# Nanobody design against a prophage regulatory protein from unclassified Nitrosomonas

Target sequence: MSLSTAVTPQHHQHTQPSERLLTIAEVAASVGFKSSSIYLKIQQGTFPKPLKIGTASRWRESEVQAWIKKQIQGGA

Starting nanobody, numbered sequentially rather than by an antibody scheme: QVQLVESGGGLVQAGGSLRLSCTASGRDFVITFAAWFRQAPGKERDRVSAISWGFNITWYHDSVKGRFTISRDNAKNTVYLQMNSLKPEDTAVYYCAARVAYLGSDADAQYYWGQGTQVTVSS

In silico complex, binder last:
């Protein structure tokens, strides 16, 4: 039986490196859309949803960057 | 109105290098995105490279990866295309395009185009 102590499957919490959180103003500046357009895209499922930290909305920089990368590849 | 002006084109031998510049001028604007396109005679205009201003996220067409580098200078409102290891098939008119947002405007960013600069690579 060669299978059981199969080496530890990694439980991957380490895929979240230190992360910069962006305000709506920083997001808008980065993608070149006004805030209302960004919220519309979120409603439509075409832009990353924010994290809620208290009453504030924040976006992970990595998610905004990934979104930009997809747009730039698609001829944005 | 923003105007884009390209410079740095010219004649170069195969294997050589050129650096293109595209400078935006106008009032109360920011660039959010820029791209270089090229058009050879009898061909469609193709996108060569692009850069997002916010994070310097770049894209390259496969035919130029490893040879061309796009970069920017915020202080000068300028985007660059460093072209190395040039080949005759890189011969084209190169155009700068930029997405520009005006300060104090509620409108989404608009795209502007330069007039183009000729790059000719001789064998």
């Amino acid at each position: 039986m060669s299978l059981s102590t199969a080496v530890t499957p990694q439980h991957h919490q380490h895929t979240q490196p230190s992360e910069r959180l962006l305000t709506i103003a920083e997001v808008a500046a980065s993608v070149g859309f006004k805030s209302s357009s960004i919220y519309l895209k979120i409603q439509q499922g075409t832009f990353p949803k924010p994290l809620k930290i208290g009453t504030a909305s924040r976006w992970r920089e990595s998610e905004v960057q990934a979104w930009i990368k997809k747009q730039i590849q698609g001829g944005a | 109105q923003v105007q884009l002006v390209e410079s740095g084109g010219g004649l170069v031998q195969a294997g050589g290098s050129l650096r293109l510049s595209c400078t935006a001028s106008g009032r109360d604007f920011v660039i959010t995105f820029a791209a270089w396109f090229r058009q050879a005679p009898g061909k469609e205009r193709d996108r060569v490279s692009a850069i997002s201003w916010g994070f310097n996220i770049t894209w390259y067409h496969d035919s130029v990866k490893g040879r061309f580098t796009i970069s920017r200078d915020n202080a000068k409102n300028t985007v660059y295309l460093q072209m190395n290891s040039l080949k005759p098939e890189d011969t084209a008119v190169y155009y700068c395009a930029a997405r520009v947002a005006y300060l104090g405007s509620d409108a989404d960013a608009q795209y502007y185009w330069g007039q183009g600069t000729q790059v000719t690579v001789s064998s």

All structures and effects on binding here are computational predictions, not measured results.

## Candidate 1: leucine in place of Thr32

For the variant with leucine in place of the binder's Thr32, the interface was predicted to be far weaker than in the starting design, which remained the parent. This CDR1 threonine had rested against the target's Gly32, and leucine left the complex without a reliable pose. The larger side chain may not have fitted so near the target's backbone.

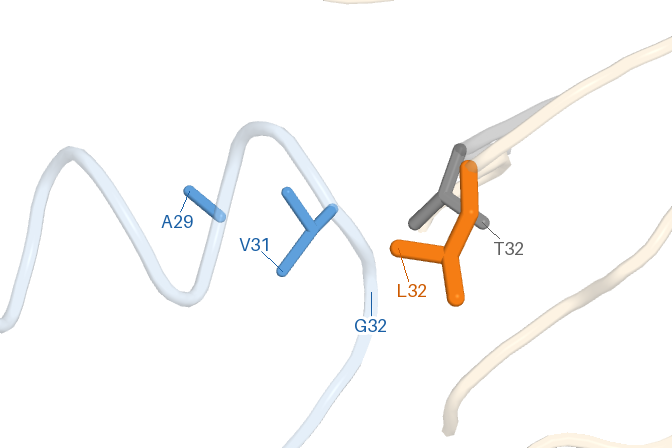
Leucine (orange) in place of Thr32 (gray), overlaid on the parent's pose beside target Ala29, Val31 and Gly32 (blue). The close-ups each come from a single predicted structure, whose polar contacts are dashed; a bond that most other predictions lack is treated as absent in the text.

## Candidate 2: leucine in place of Phe55

Leucine in place of the binder's Phe55 brought a large predicted loss in complex formation and was dropped. The CDR2 ring had lain against the target's Ser30, Glu61, Gln65 and Ile68, and the variant could not be docked with confidence. Leucine is also hydrophobic, so the ring's size and flat shape probably mattered.

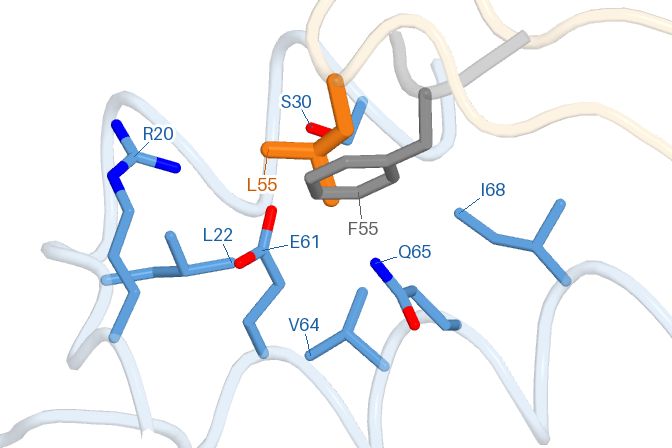
Leucine in place of Phe55, with target Ser30, Glu61, Gln65 and Ile68.

## Candidate 3: arginine in place of Ile57

With arginine in place of the binder's Ile57, the modelled complex formed far less readily, so the parent stayed. This CDR2 isoleucine had packed along a target helix at Gln65, Ile68 and Lys69. The variant's pose was uncertain, but a long, charged side chain was presumably a poor substitute for compact nonpolar packing, especially beside a lysine.

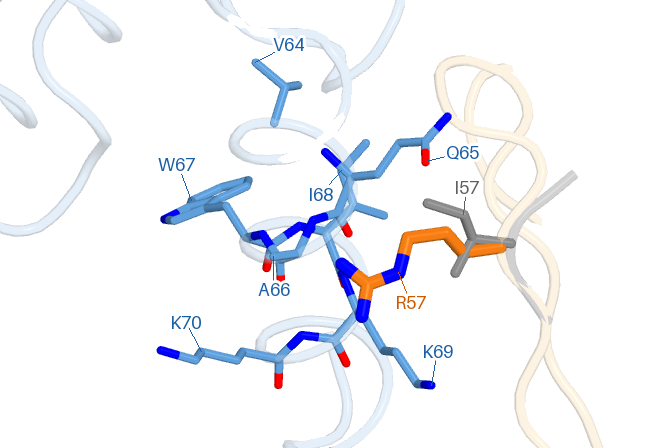
Arginine in place of Ile57, overlaid on the parent's pose near target Gln65, Ile68 and Lys69.

## Candidate 4: leucine in place of Arg99

Leucine in place of the binder's Arg99 probably impaired binding, according to the prediction, and was not kept. The CDR3 arginine had hydrogen-bonded to the backbone of the target's Val31 and leaned on the target's Phe33. No dependable pose emerged for leucine, which differs in reach, charge and hydrogen bonding, so no single cause stood out.

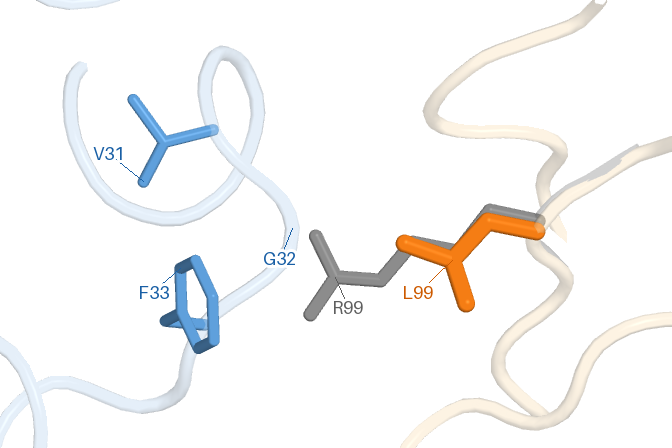
Leucine in place of Arg99, overlaid on the parent's pose by target Val31, Gly32 and Phe33.

## Candidate 5: isoleucine in place of Phe33

When introduced into this binder, isoleucine in place of its Phe33 weakened predicted binding and was set aside. The CDR1 ring had touched the target's Ile72 and Ala76, whereas the variant's placement was unresolved. A shorter, branched side chain may have been unable to cover both nonpolar partners.

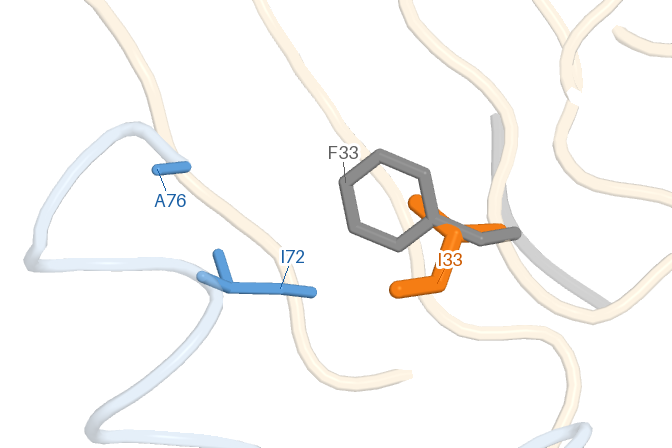
Isoleucine in place of Phe33, with target Ile72 and Ala76.

## Candidate 6: glycine in place of Ser52

For the variant with glycine in place of the binder's Ser52, computed binding was far worse, and the parent was retained. The serine had only grazed the target's Ser30, Ile68 and Ile72, too little to explain the loss or the variant's uncertain pose. Glycine may have loosened CDR2, the loop carrying the binder's Phe55 and Ile57.

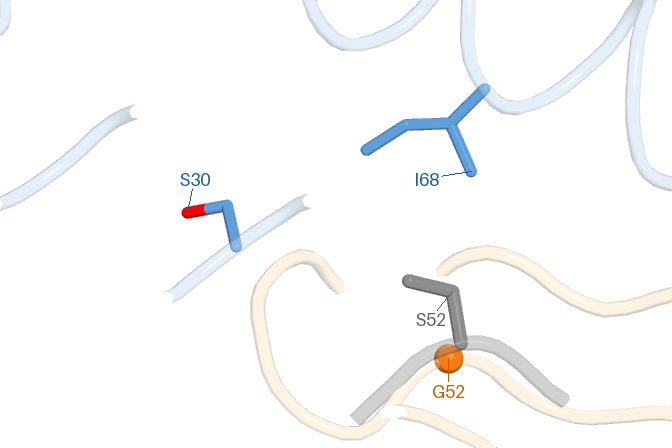
Glycine in place of Ser52, overlaid on the parent's pose near target Ser30 and Ile68.

## Candidate 7: serine in place of Phe55

The predicted consequence of serine in place of the binder's Phe55 was a large loss, and the change was discarded. No trustworthy pose was found. A small polar side chain offers little surface, and likely could not fill the ring's space among the target's Ser30, Glu61, Gln65 and Ile68.

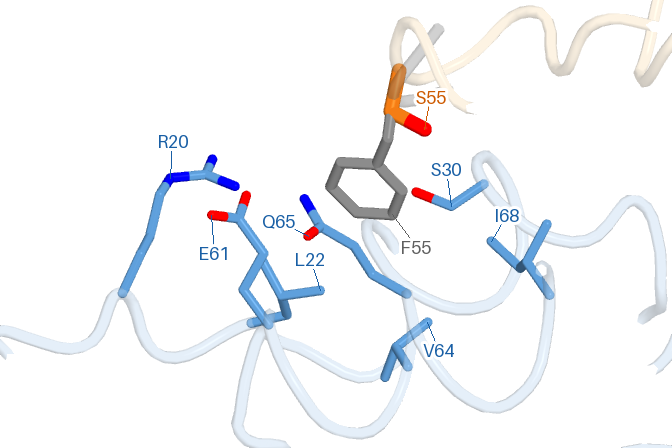
Serine in place of Phe55, overlaid on the parent's pose among target Ser30, Glu61, Gln65 and Ile68.

## Candidate 8: methionine in place of Trp59

With methionine in place of the binder's Trp59, the complex was predicted to form less readily, leaving the parent unchanged. The CDR2 tryptophan had covered the target's Ile72 and Gln73 near the end of their helix, while the variant had no well-defined pose. Slender, flexible methionine probably could not replace that broad, rigid face.

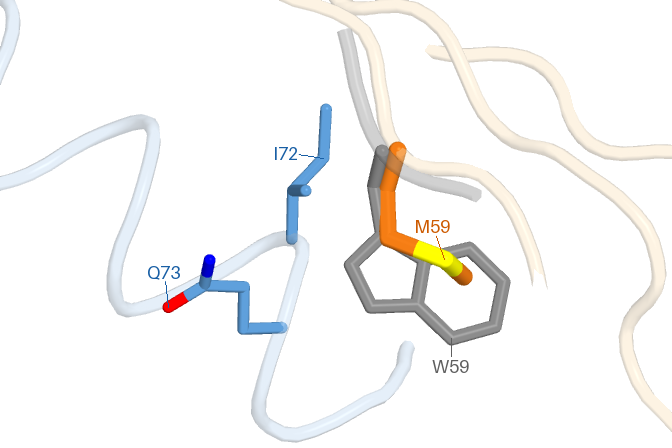
Methionine in place of Trp59, with target Ile72 and Gln73.

## Candidate 9: glutamine in place of Phe55

Glutamine in place of the binder's Phe55 was expected to impair binding severely and was not adopted. The variant could not be placed reliably. Although an amide might hydrogen-bond with the target's Ser30, Glu61 or Gln65, that apparently did not make up for a ring packed against those residues and Ile68.

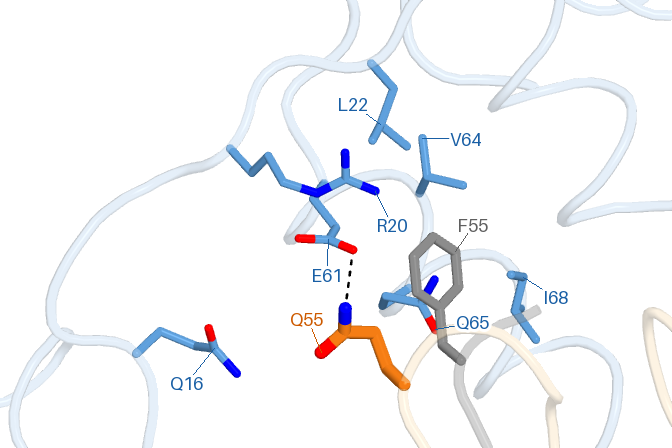
Glutamine in place of Phe55, with target Glu61, Val64, Gln65 and Ile68.

## Candidate 10: serine in place of Ile57

Introducing serine in place of the binder's Ile57 sharply reduced predicted binding, so the parent stood. The isoleucine's contacts with the target's Gln65, Ile68 and Lys69 gave way to an uncertain pose. Small serine and large arginine had both fared badly, suggesting a need for nonpolar bulk here.

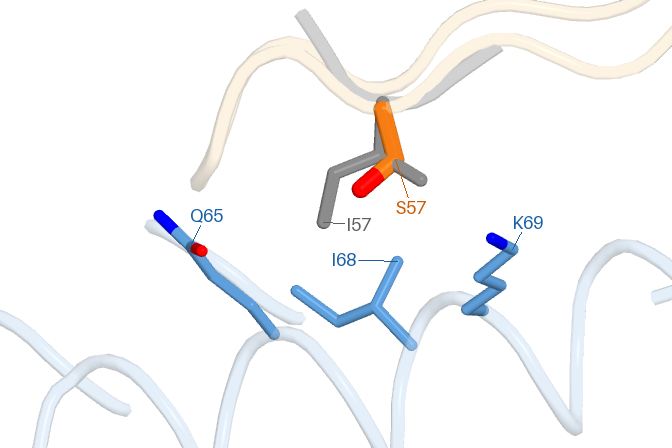
Serine in place of Ile57, overlaid on the parent's pose beside target Gln65, Ile68 and Lys69.

## Candidate 11: glycine in place of Phe55

For the variant with glycine in place of the binder's Phe55, the modelled interface was far weaker, and the change was dropped. The complex had no settled arrangement. Glycine leaves no side chain to meet the target's Ser30, Glu61, Gln65 and Ile68, again pointing to the ring as an anchor.

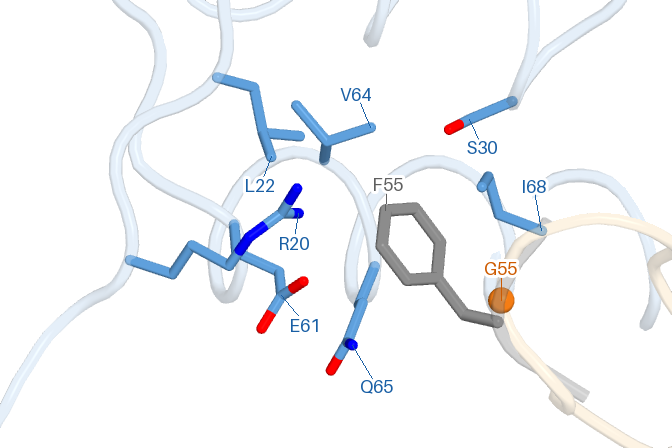
Glycine in place of Phe55, overlaid on the parent's pose near target Ser30, Glu61, Gln65 and Ile68.

## Candidate 12: tyrosine in place of Trp59

Tyrosine in place of the binder's Trp59 meant a predicted loss in complex formation and was not carried forward. Its pose was doubtful even though the position stayed aromatic. Taken with the methionine result, this suggested that covering the target's Ile72 and Gln73 took tryptophan's larger double ring.

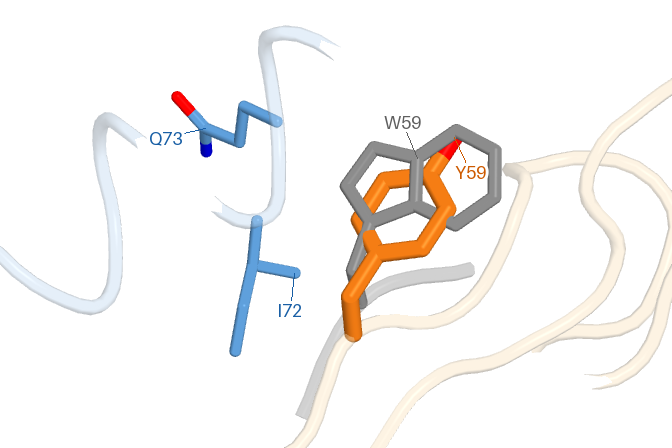
Tyrosine in place of Trp59, with target Ile72 and Gln73.

## Candidate 13: alanine in place of Thr32

With alanine in place of the binder's Thr32, the modelled complex formed more readily, and this candidate became the parent. Where threonine had packed on the target's Gly32, alanine only brushed Ala29 through Gly32. The binder's Phe33 gained contacts with target Val31 and Ile68, and its Asp106 met target Lys34, although its Arg99 lost the hydrogen bond to target Val31. Given leucine's result, a smaller side chain probably let neighbouring residues settle closer.

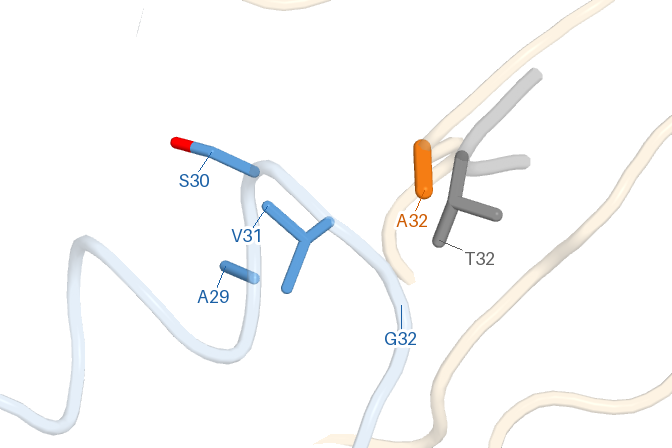
Alanine in place of Thr32, with target Ala29, Ser30, Val31 and Gly32.

## Candidate 14: glycine in place of Phe55

Glycine in place of the binder's Phe55, now on the Ala32 parent, was predicted to impair binding greatly and was discarded. The ring had still packed on the target's Ser30, Glu61, Gln65 and Ile68, and without it the pose was again unreliable. The improvement at CDR1 evidently could not compensate.

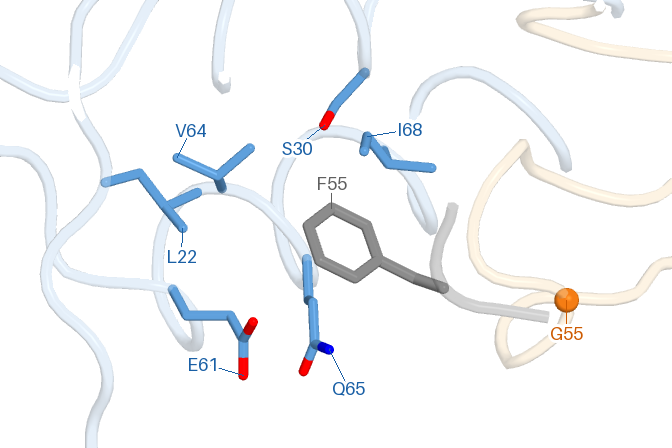
Glycine in place of Phe55, overlaid on the Ala32 parent's pose near target Ser30, Glu61, Gln65 and Ile68.

## Candidate 15: arginine in place of Gly54

When introduced into the binder, arginine in place of Gly54 improved predicted binding and was carried forward with Ala32. The CDR2 glycine had made no lasting contact, whereas arginine reached the target's helical Glu26 and formed a salt bridge. It also came near the target's positively charged Arg20, but the attraction seemingly outweighed that repulsion.

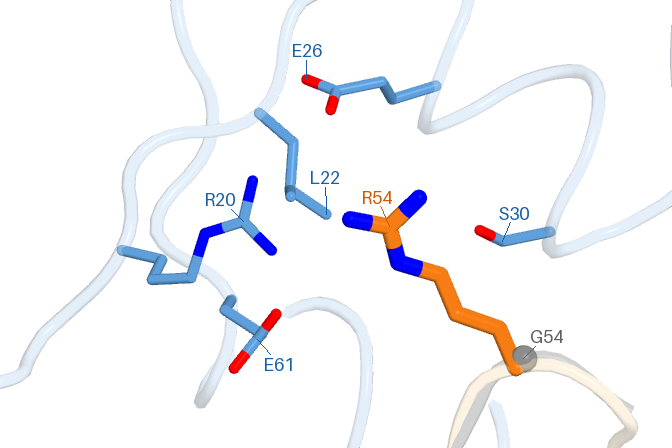
Arginine in place of Gly54, with target Arg20, Leu22 and Glu26.

## Candidate 16: valine in place of Thr58

For the variant with valine in place of the binder's Thr58, computed binding was about the same, so the parent kept threonine. That CDR2 residue had made a hydrogen bond involving backbone with the target's Gln73, while the similarly shaped valine made no consistent contact. The bond apparently contributed little.

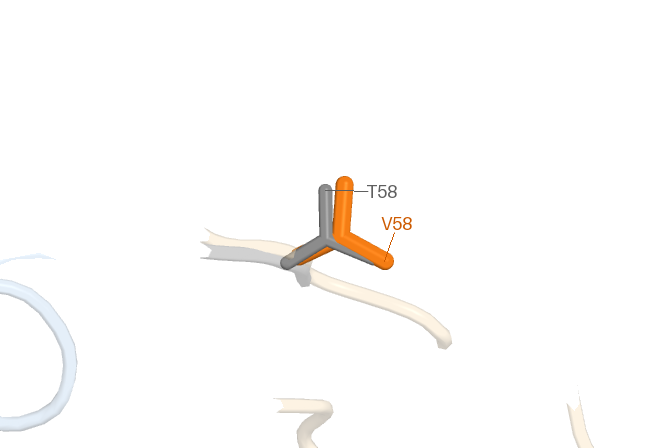
Valine in place of Thr58, with no target residue near enough to draw.

## Candidate 17: methionine in place of Ala101

Methionine in place of the binder's Ala101 yielded a predicted gain and joined Ala32 and Arg54 in the parent. The CDR3 alanine had not engaged the target steadily, but methionine packed on the target's loop residues Gly32 and Phe33. Its long, flexible, nonpolar side chain plausibly suited that aromatic patch. The binder's Val30 and Arg54 also gained packing on target Ala29 and Glu26, respectively, while its Asp106 lost a hydrogen bond to the backbone of target Ser35.

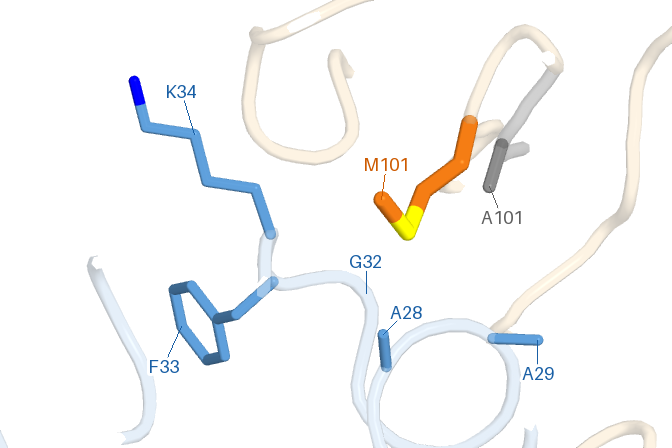
Methionine in place of Ala101, with target Gly32, Phe33 and Lys34.

## Candidate 18: arginine in place of Gln110

With arginine in place of the binder's Gln110, the complex was predicted to form about as readily, and the change was not kept. Neither side chain held a contact with the target from this CDR3 position, so the added charge presumably had no partner.

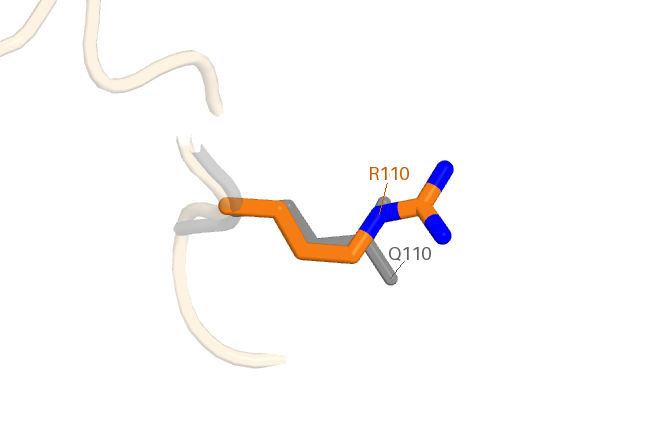
Arginine in place of Gln110, with no target residue close enough to show.

## Candidate 19: aspartate in place of Gly104

Aspartate in place of the binder's Gly104 made essentially no difference to predicted binding, so the parent was retained. Neither residue touched the target consistently. Elsewhere in CDR3, Met101 gained contacts with target Ala28 and Lys34, and Tyr102 formed a backbone hydrogen bond with that lysine, yet these additions brought no clear benefit.

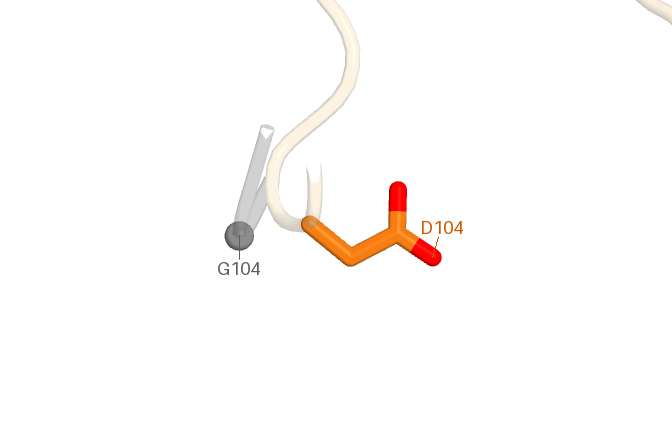
Aspartate in place of Gly104, with no target residue within drawing range.

## The resulting design

Candidate 17 was the best overall, combining alanine in place of Thr32, arginine in place of Gly54 and methionine in place of Ala101. It was predicted to bind far better than the starting design, with a confidently modelled interface.

Final sequence: QVQLVESGGGLVQAGGSLRLSCTASGRDFVIAFAAWFRQAPGKERDRVSAISWRFNITWYHDSVKGRFTISRDNAKNTVYLQMNSLKPEDTAVYYCAARVMYLGSDADAQYYWGQGTQVTVSS

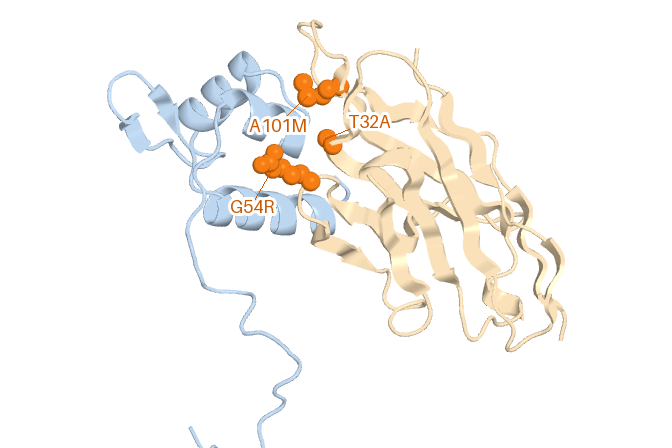
The final complex, with the target pale blue, the binder pale orange and the changed side chains as orange spheres.

## What this target wants from a binder

The predictions favored broad hydrophobic coverage of the target helix from Glu61 to Gln73. The binder's Phe55 and Ile57 were especially sensitive, and its Phe33 and Trp59 also outperformed every replacement tried. In the model, the binder's Arg47 and Tyr111 additionally hydrogen-bonded to backbone near the target's C-terminus, though neither was varied.

Around the target's Glu26 to Lys34, the predictions favored a small residue at binder position 32, a long positive one at 54 to reach Glu26, and a long nonpolar one at 101 against Gly32 and Phe33. They also preferred keeping the binder's Ser52 and Arg99, for reasons the contacts left unclear.

The changes to avoid, by these predictions, were shrinking the interface aromatics, making binder position 55 or 57 polar, and adding bulk at 32. Adding charge at binder positions 104 and 110, which lacked target partners, offered no expected gain.